Student: The target is the flagellar secretion chaperone FliS from Bacillales: MIGGNSVNPSEIYQRNQVTTARPEELTLMLYNGGIKFLQQAKAAIDKKDIAKAHSHITRVQDIVTELMVTLNMDYEISKTILPLYEYMKRRLIEANMAKDSEILNEIEGMFQELRTTWAQAMKQAKSV

The starting minibinder is: SPLSQLFKDAVKTAQEAFEKLKTAGGEERERLLRELAAAMKIVYDFLAGHGGTKKSVRELLEE

The predicted pose of the binder on its target:
Amino acid sequence: MIGGNSVNPSEIYQRNQVTTARPEELTLMLYNGGIKFLQQAKAAIDKKDIAKAHSHITRVQDIVTELMVTLNMDYEISKTILPLYEYMKRRLIEANMAKDSEILNEIEGMFQELRTTWAQAMKQAKSV
Amino acid sequence: SPLSQLFKDAVKTAQEAFEKLKTAGGEERERLLRELAAAMKIVYDFLAGHGGTKKSVRELLEE
Repeated sequence: MIGGNSVNPSEIYQRNQVTTARPEELTLMLYNGGIKFLQQAKAAIDKKDIAKAHSHITRVQDIVTELMVTLNMDYEISKTILPLYEYMKRRLIEANMAKDSEILNEIEGMFQELRTTWAQAMKQAKSV
Repeated sequence: SPLSQLFKDAVKTAQEAFEKLKTAGGEERERLLRELAAAMKIVYDFLAGHGGTKKSVRELLEE
């Protein structure tokens, strides 16, 4: 129901983005969020704000955990994906303990690759 | 990474098969259709194998 001026378009769009998202769009949002929190964690480390760094890295750990626990292992390719997520979570825990931005750079690169690959998969699925 | 390469190979295979199918006939066409189906199964399974819930996505990204 769109037609009134009582709800601004940005609020309708934001609500619809998650509410109407297909499963594959939800995953893309998790990848984007992971990248955002990694960037915020590195900025917090640069400012020596250890509490914020811990909070942001922990959020990325939780995102990876969600990706792992929602992965459907009935698909053969998931057996390849799960070890990747396990590695990322282990390295994030290590980065969080050491406040190591270089590990965060590594994991951000992996998130970017996953996001690019996921976006290409979505595009390819539509073109067949 | 091994996952990234597997997926890049599947996408490349599907795109190449689709292009070749524009002019293929006979047994070559049947082989390309099977190859396309196998490659696209990897793509579809990758997409279908993942999924957060709307609730978990909101909780994880809004805090």

All complexes here are computed models, so structures and binding outcomes alike are predictions rather than measurements.

What does L6V/H50A do to the binder?

Tutor: The pair is predicted to be tolerated, with no gain, so the starting design remains the baseline. Binder H50 lies against target T27, L71, I81, Y85 and W118 and hydrogen-bonds to Y85, whereas alanine keeps only W118. L6V loosens the contact with target I77. New packing by binder F7, K8 and V11 may compensate.

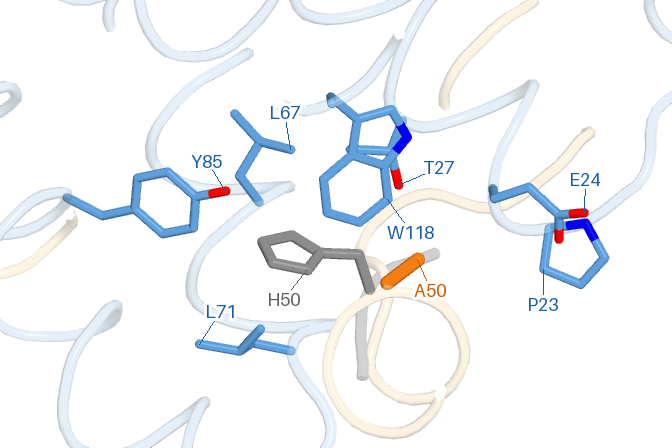
H50A near target T27, Y85 and W118, with the old side chain gray, the new one orange and target residues blue. Only one of the repeated predictions is pictured each time, with dashes for its possible hydrogen bonds; the description keeps to bonds found in a majority of the models.

Student: What about L60M, in helix 3?

Tutor: Predicted binding is weaker. Binder L60 rests against target D62, I63 and E66, and its backbone hydrogen-bonds to R59. The methionine variant cannot be placed reliably, so the cause is unclear.

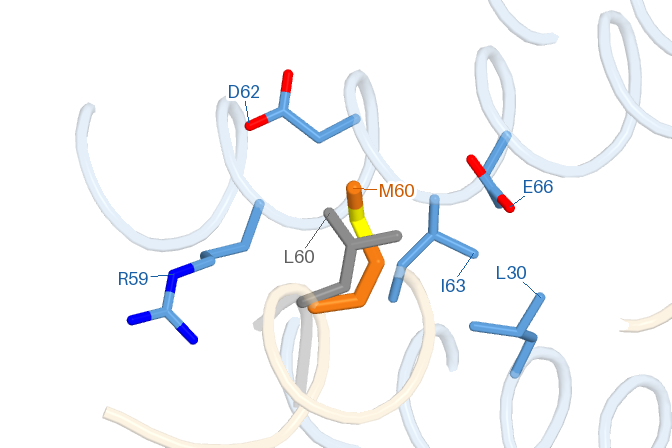
L60M beside target R59, D62, I63 and E66.

Student: And G52P, in the loop before that helix?

Tutor: Predicted affinity rises sharply, and this becomes the baseline. Glycine only grazes the target, while proline settles against its L26, T27, L30 and E66. The backbone of binder T53 also gains a hydrogen bond to target E66. The ring probably covers a largely nonpolar patch while stiffening the loop.

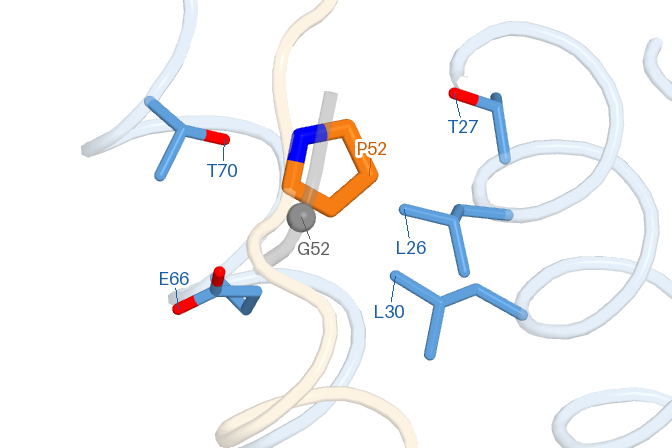
G52P among target L26, T27, L30 and E66.

Student: How does V57F fare?

Tutor: It is predicted to be severely damaging. In helix 3, valine meets target V18, L26, M29 and L30; phenylalanine keeps only L26 and M29, and binder P52 and T53 lose their contacts with target E66. The ring seems too bulky for this spot.

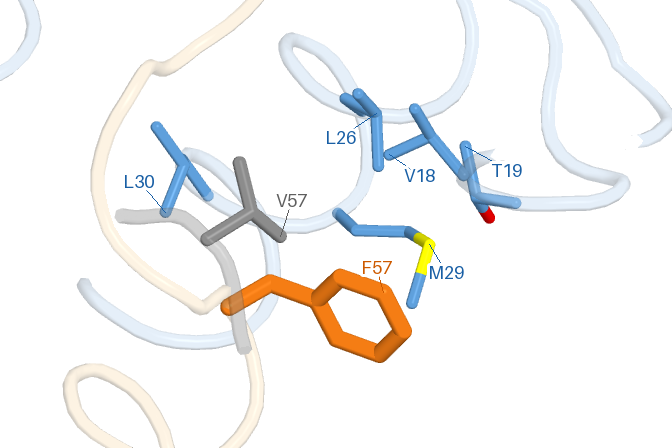
V57F with target V18, L26, M29 and L30.

Student: What happens with Q15L, in helix 1?

Tutor: Predicted affinity falls steeply. Binder Q15 hydrogen-bonds to target Q124, which a leucine side chain cannot do. That loss may contribute, but the variant's position is too uncertain to tell.

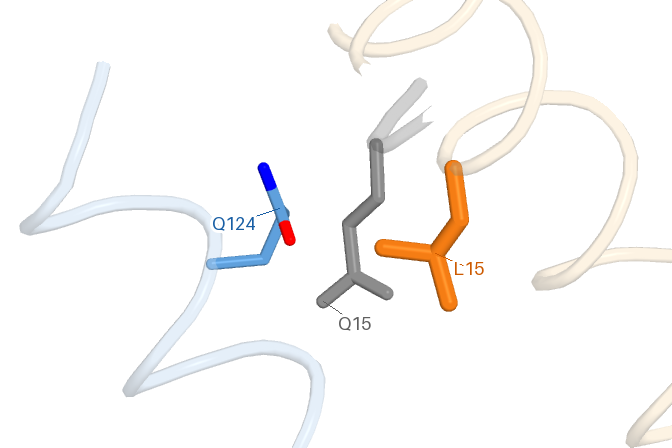
Q15L near target Q124, with the variant laid onto the earlier design's pose.

Student: Does K54M change anything?

Tutor: Predicted binding is essentially unchanged, so lysine stays. From helix 3 it touches target V18 and L26 and hydrogen-bonds to the T19 backbone. Methionine lies against target T19 and L26, suggesting that nonpolar contact can serve here without the charge.

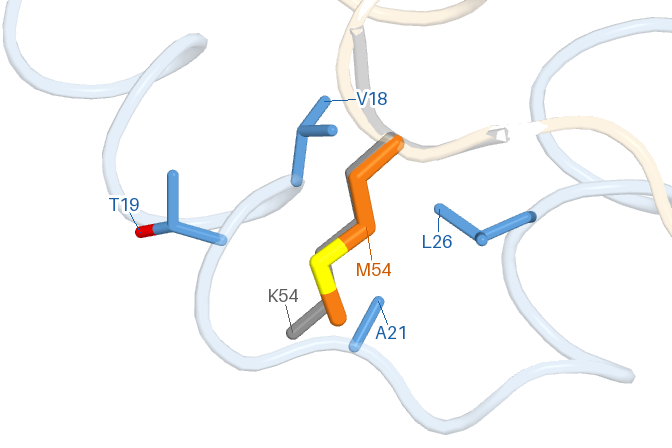
K54M beside target V18, T19 and L26.

Student: And S1K, at the binder's N-terminus?

Tutor: This mutation is predicted to be damaging. The backbone of binder S1 hydrogen-bonds to target E113, while lysine finds no lasting partner. A nearby acidic residue does not guarantee a salt bridge.

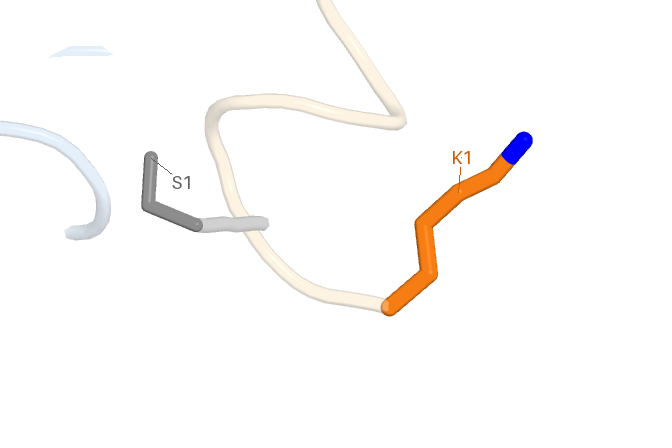
S1K, with the old binder laid onto the new pose and no target residue close enough to draw.

Student: What does L3I do?

Tutor: It is predicted to be tolerated, leaving the baseline as it is. Early in helix 1, leucine touches target I77 and I81, and isoleucine shifts to T80, I81 and L84. This mostly hydrophobic surface appears to accept either shape.

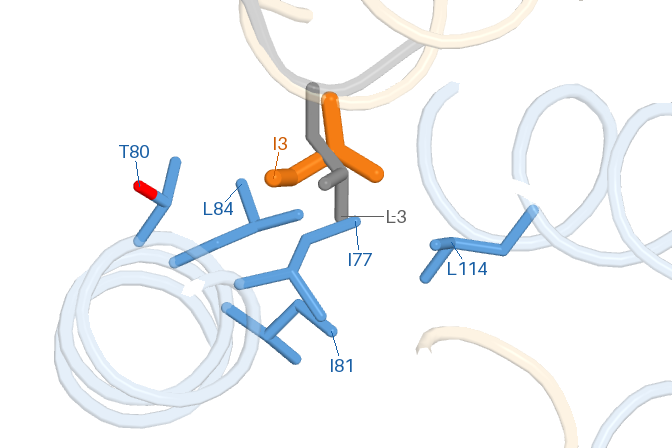
L3I against target I77, T80, I81 and L84.

Student: How about E62F, at the end of helix 3?

Tutor: It is predicted to be advantageous and joins G52P in the baseline. Glutamate offers a backbone hydrogen bond to target R59, whereas phenylalanine nestles against target Q14, R15, V18 and M29. Burying the ring plausibly outweighs the lost salt bridge between binder E63 and target K36.

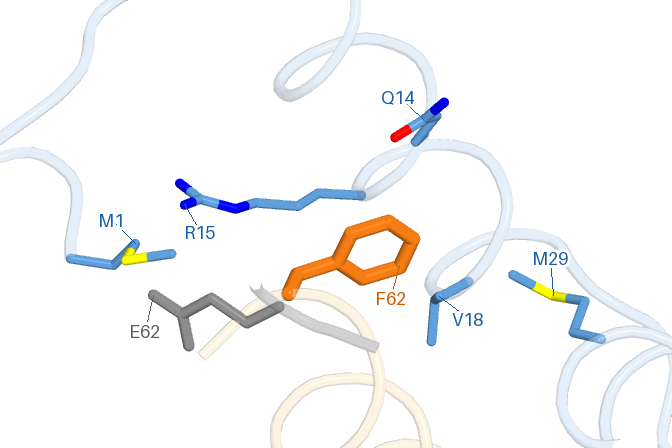
E62F with target Q14, R15, V18 and M29.

Student: What comes of A14K, in helix 1?

Tutor: Predicted binding is much weaker. Alanine scarcely reaches target Q124, while lysine hydrogen-bonds to both Q124 and S127. However, binder L3, F7 and M40 lose packing with target T80, Q120 and Q124, respectively. The longer side chain may disturb how the helices sit.

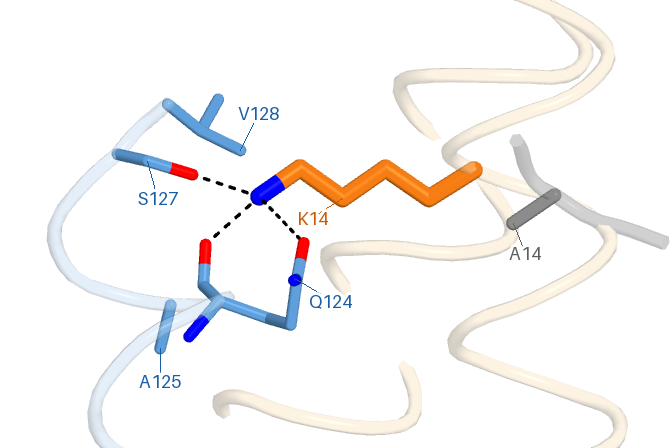
A14K near target Q124 and S127.

Student: And Y44W, in helix 2?

Tutor: Predicted affinity falls a long way. Both rings touch target A125, but with tryptophan, binder S4, F7 and Q15 lose contacts with target E113, Q120 and Q124. Accommodating the larger ring perhaps displaces helix 1.

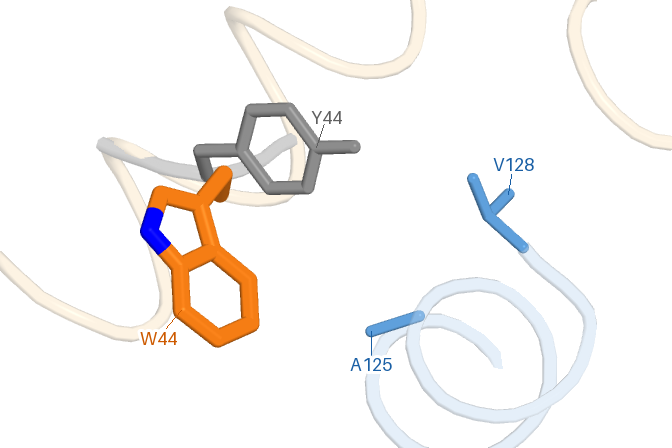
Y44W beside target A125 and V128.

Student: What about L6K/E63F?

Tutor: This step is predicted to be very damaging. At the binder's tail, phenylalanine meets target F37 and R59, where glutamate only brushes R59. In helix 1, lysine gives up leucine's hydrophobic contact with target I77, and binder Q15 loses its bond to target Q124. Those losses may dominate, though neither mutation is isolated.

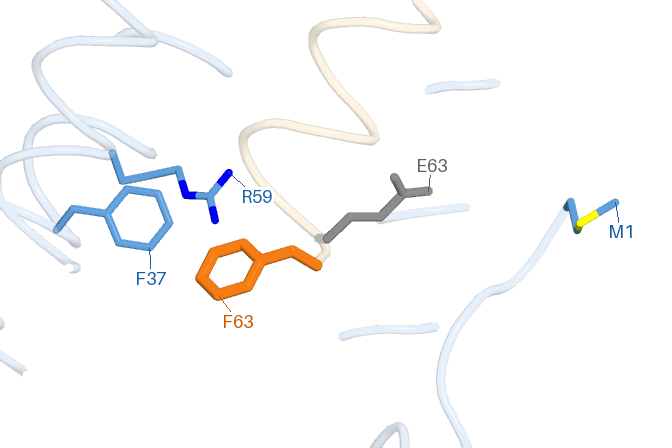
E63F near target F37 and R59.

Student: What does L6V do alone?

Tutor: Predicted binding is far weaker. The shorter valine hardly reaches target I77, and binder F7 loses target Q120. Yet L6V is tolerated alongside H50A in the starting design, so its cost seems to depend on the surrounding sequence, in a way the contacts do not explain.

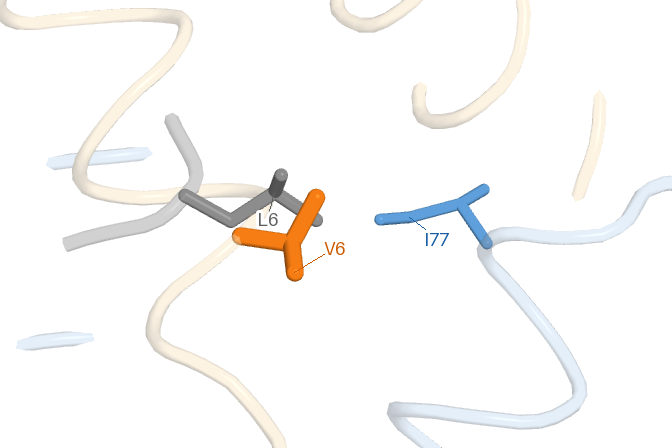
L6V beside target I77.

Student: How does L60M fare on the present baseline?

Tutor: Predicted affinity falls here too. Methionine keeps leucine's partners and adds target L30, but binder L6, P52 and F62 lose target I77, E66 and M29, respectively. Branched leucine may fit better with the rest of the interface.

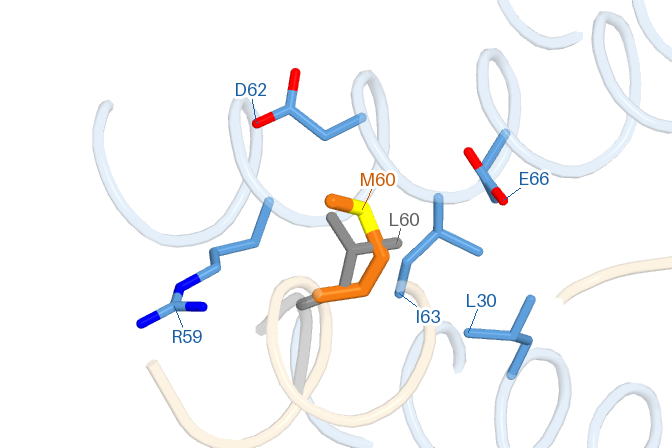
L60M with target L30, D62, I63 and E66.

Student: And Q15Y/F62T?

Tutor: Together they are predicted to be damaging. Tyrosine forfeits the hydrogen bond to target Q124, and threonine gives up the ring's packing against target Q14, R15, V18 and M29. Neither holds a stable contact, so either could be responsible.

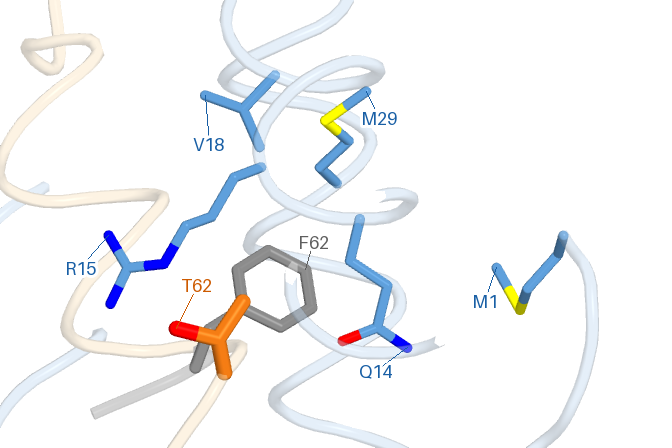
F62T near target Q14, R15, V18 and M29.

Student: What happens with F7V/F18Q, both in helix 1?

Tutor: Predicted binding is much stronger, and both enter the baseline. Binder F18 has no persistent contact, whereas glutamine hydrogen-bonds to target Q124 and the S127 backbone. F7V keeps target T117 but releases Q120 and A121. Binder S4 switches its hydrogen bond from target E113 to T117, while binder L6 and Q15 lose their hold on target I77 and Q124. The helix may reseat more favorably, but the credit cannot be divided.

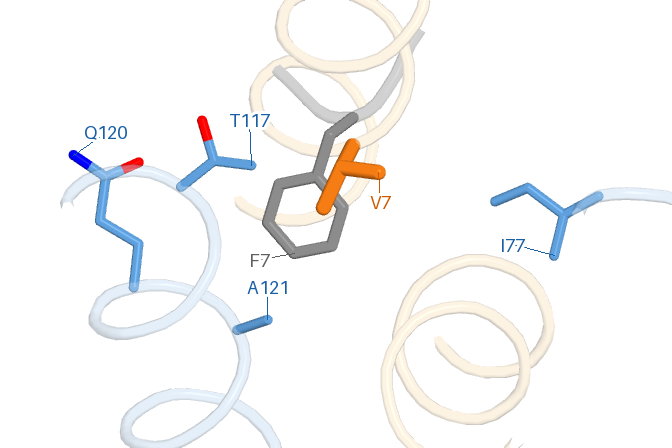
F7V with target T117, Q120 and A121.

Student: What about Q15Y/A48M?

Tutor: Predicted affinity holds about level, and neither is kept. Glutamine and tyrosine at binder position 15 both just skim target Q124, perhaps because binder Q18 now supplies that hydrogen bond. In helix 2, methionine touches target Y75 just as alanine does. Binder H50 loses a hydrogen bond to target Y31 without evident cost.

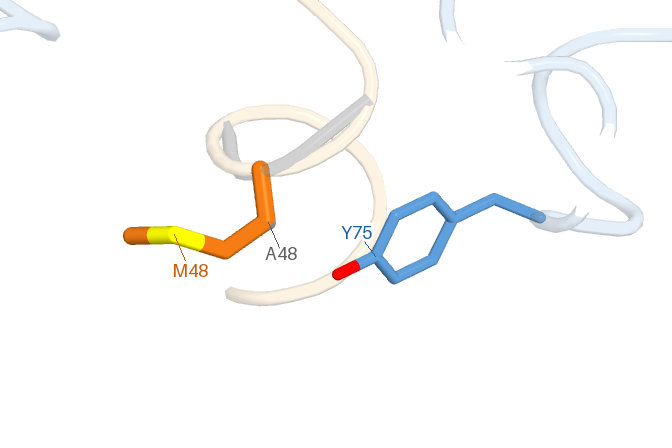
A48M beside target Y75.

Student: And A14H?

Tutor: Predicted binding weakens. Alanine now sits against target Q124. Histidine adds a hydrogen bond there, but binder Q18 loses its bond to the target's S127 backbone. As with lysine, a larger residue seems to gain contacts at the expense of others.

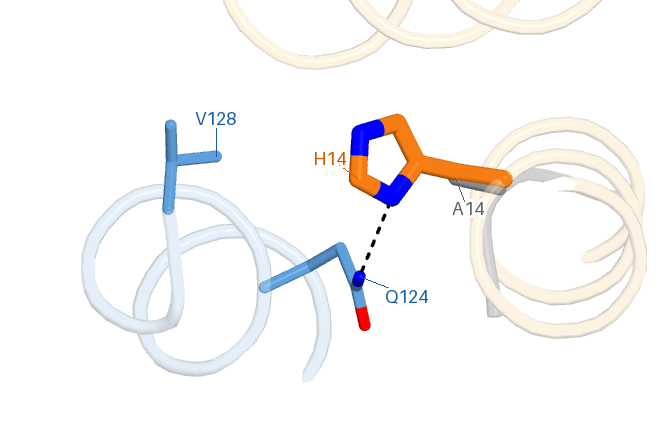
A14H near target Q124 and V128.

Student: Which design comes out best overall?

Tutor: The one carrying F7V/F18Q/G52P/E62F, with predicted binding far stronger than at the start: SPLSQLVKDAVKTAQEAQEKLKTAGGEERERLLRELAAAMKIVYDFLAGHGPTKKSVRELLFE

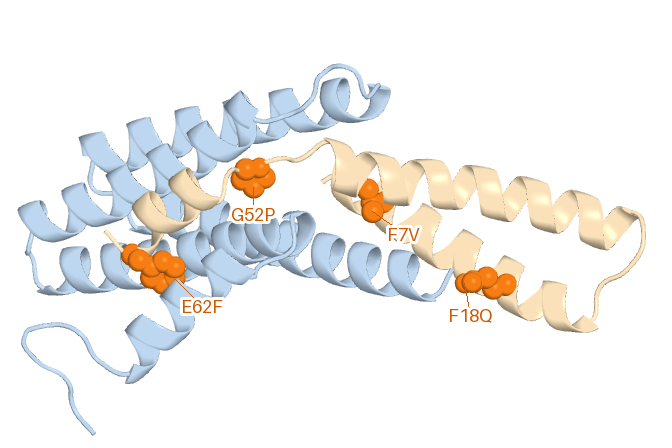
The whole final complex, with the target pale blue, the binder pale orange and side chains that differ from the start as orange spheres.

Student: So what does this target want from a binder?

Tutor: The predictions favor closely fitted nonpolar packing, edged with hydrogen bonds. In helix 2, binder F46 and L47 cover the region around target W118, with the loop's H50 alongside, although these steps do not establish that any of them is essential. Around target V18, L26, M29 and L30, the preference is for proline at binder position 52, compact valine at 57 and an aromatic ring at 62, with leucine at 60 against target I63.

In helix 1, they favor a branched hydrophobic residue at 3, leucine at 6, small alanine at 14, and valine at 7 paired with glutamine at 18, whose amide reaches target Q124 and S127. They disfavor extra bulk at binder positions 14, 44 and 57, methionine at 60, lysine at 1, and leaving target Q124 without a hydrogen-bond partner.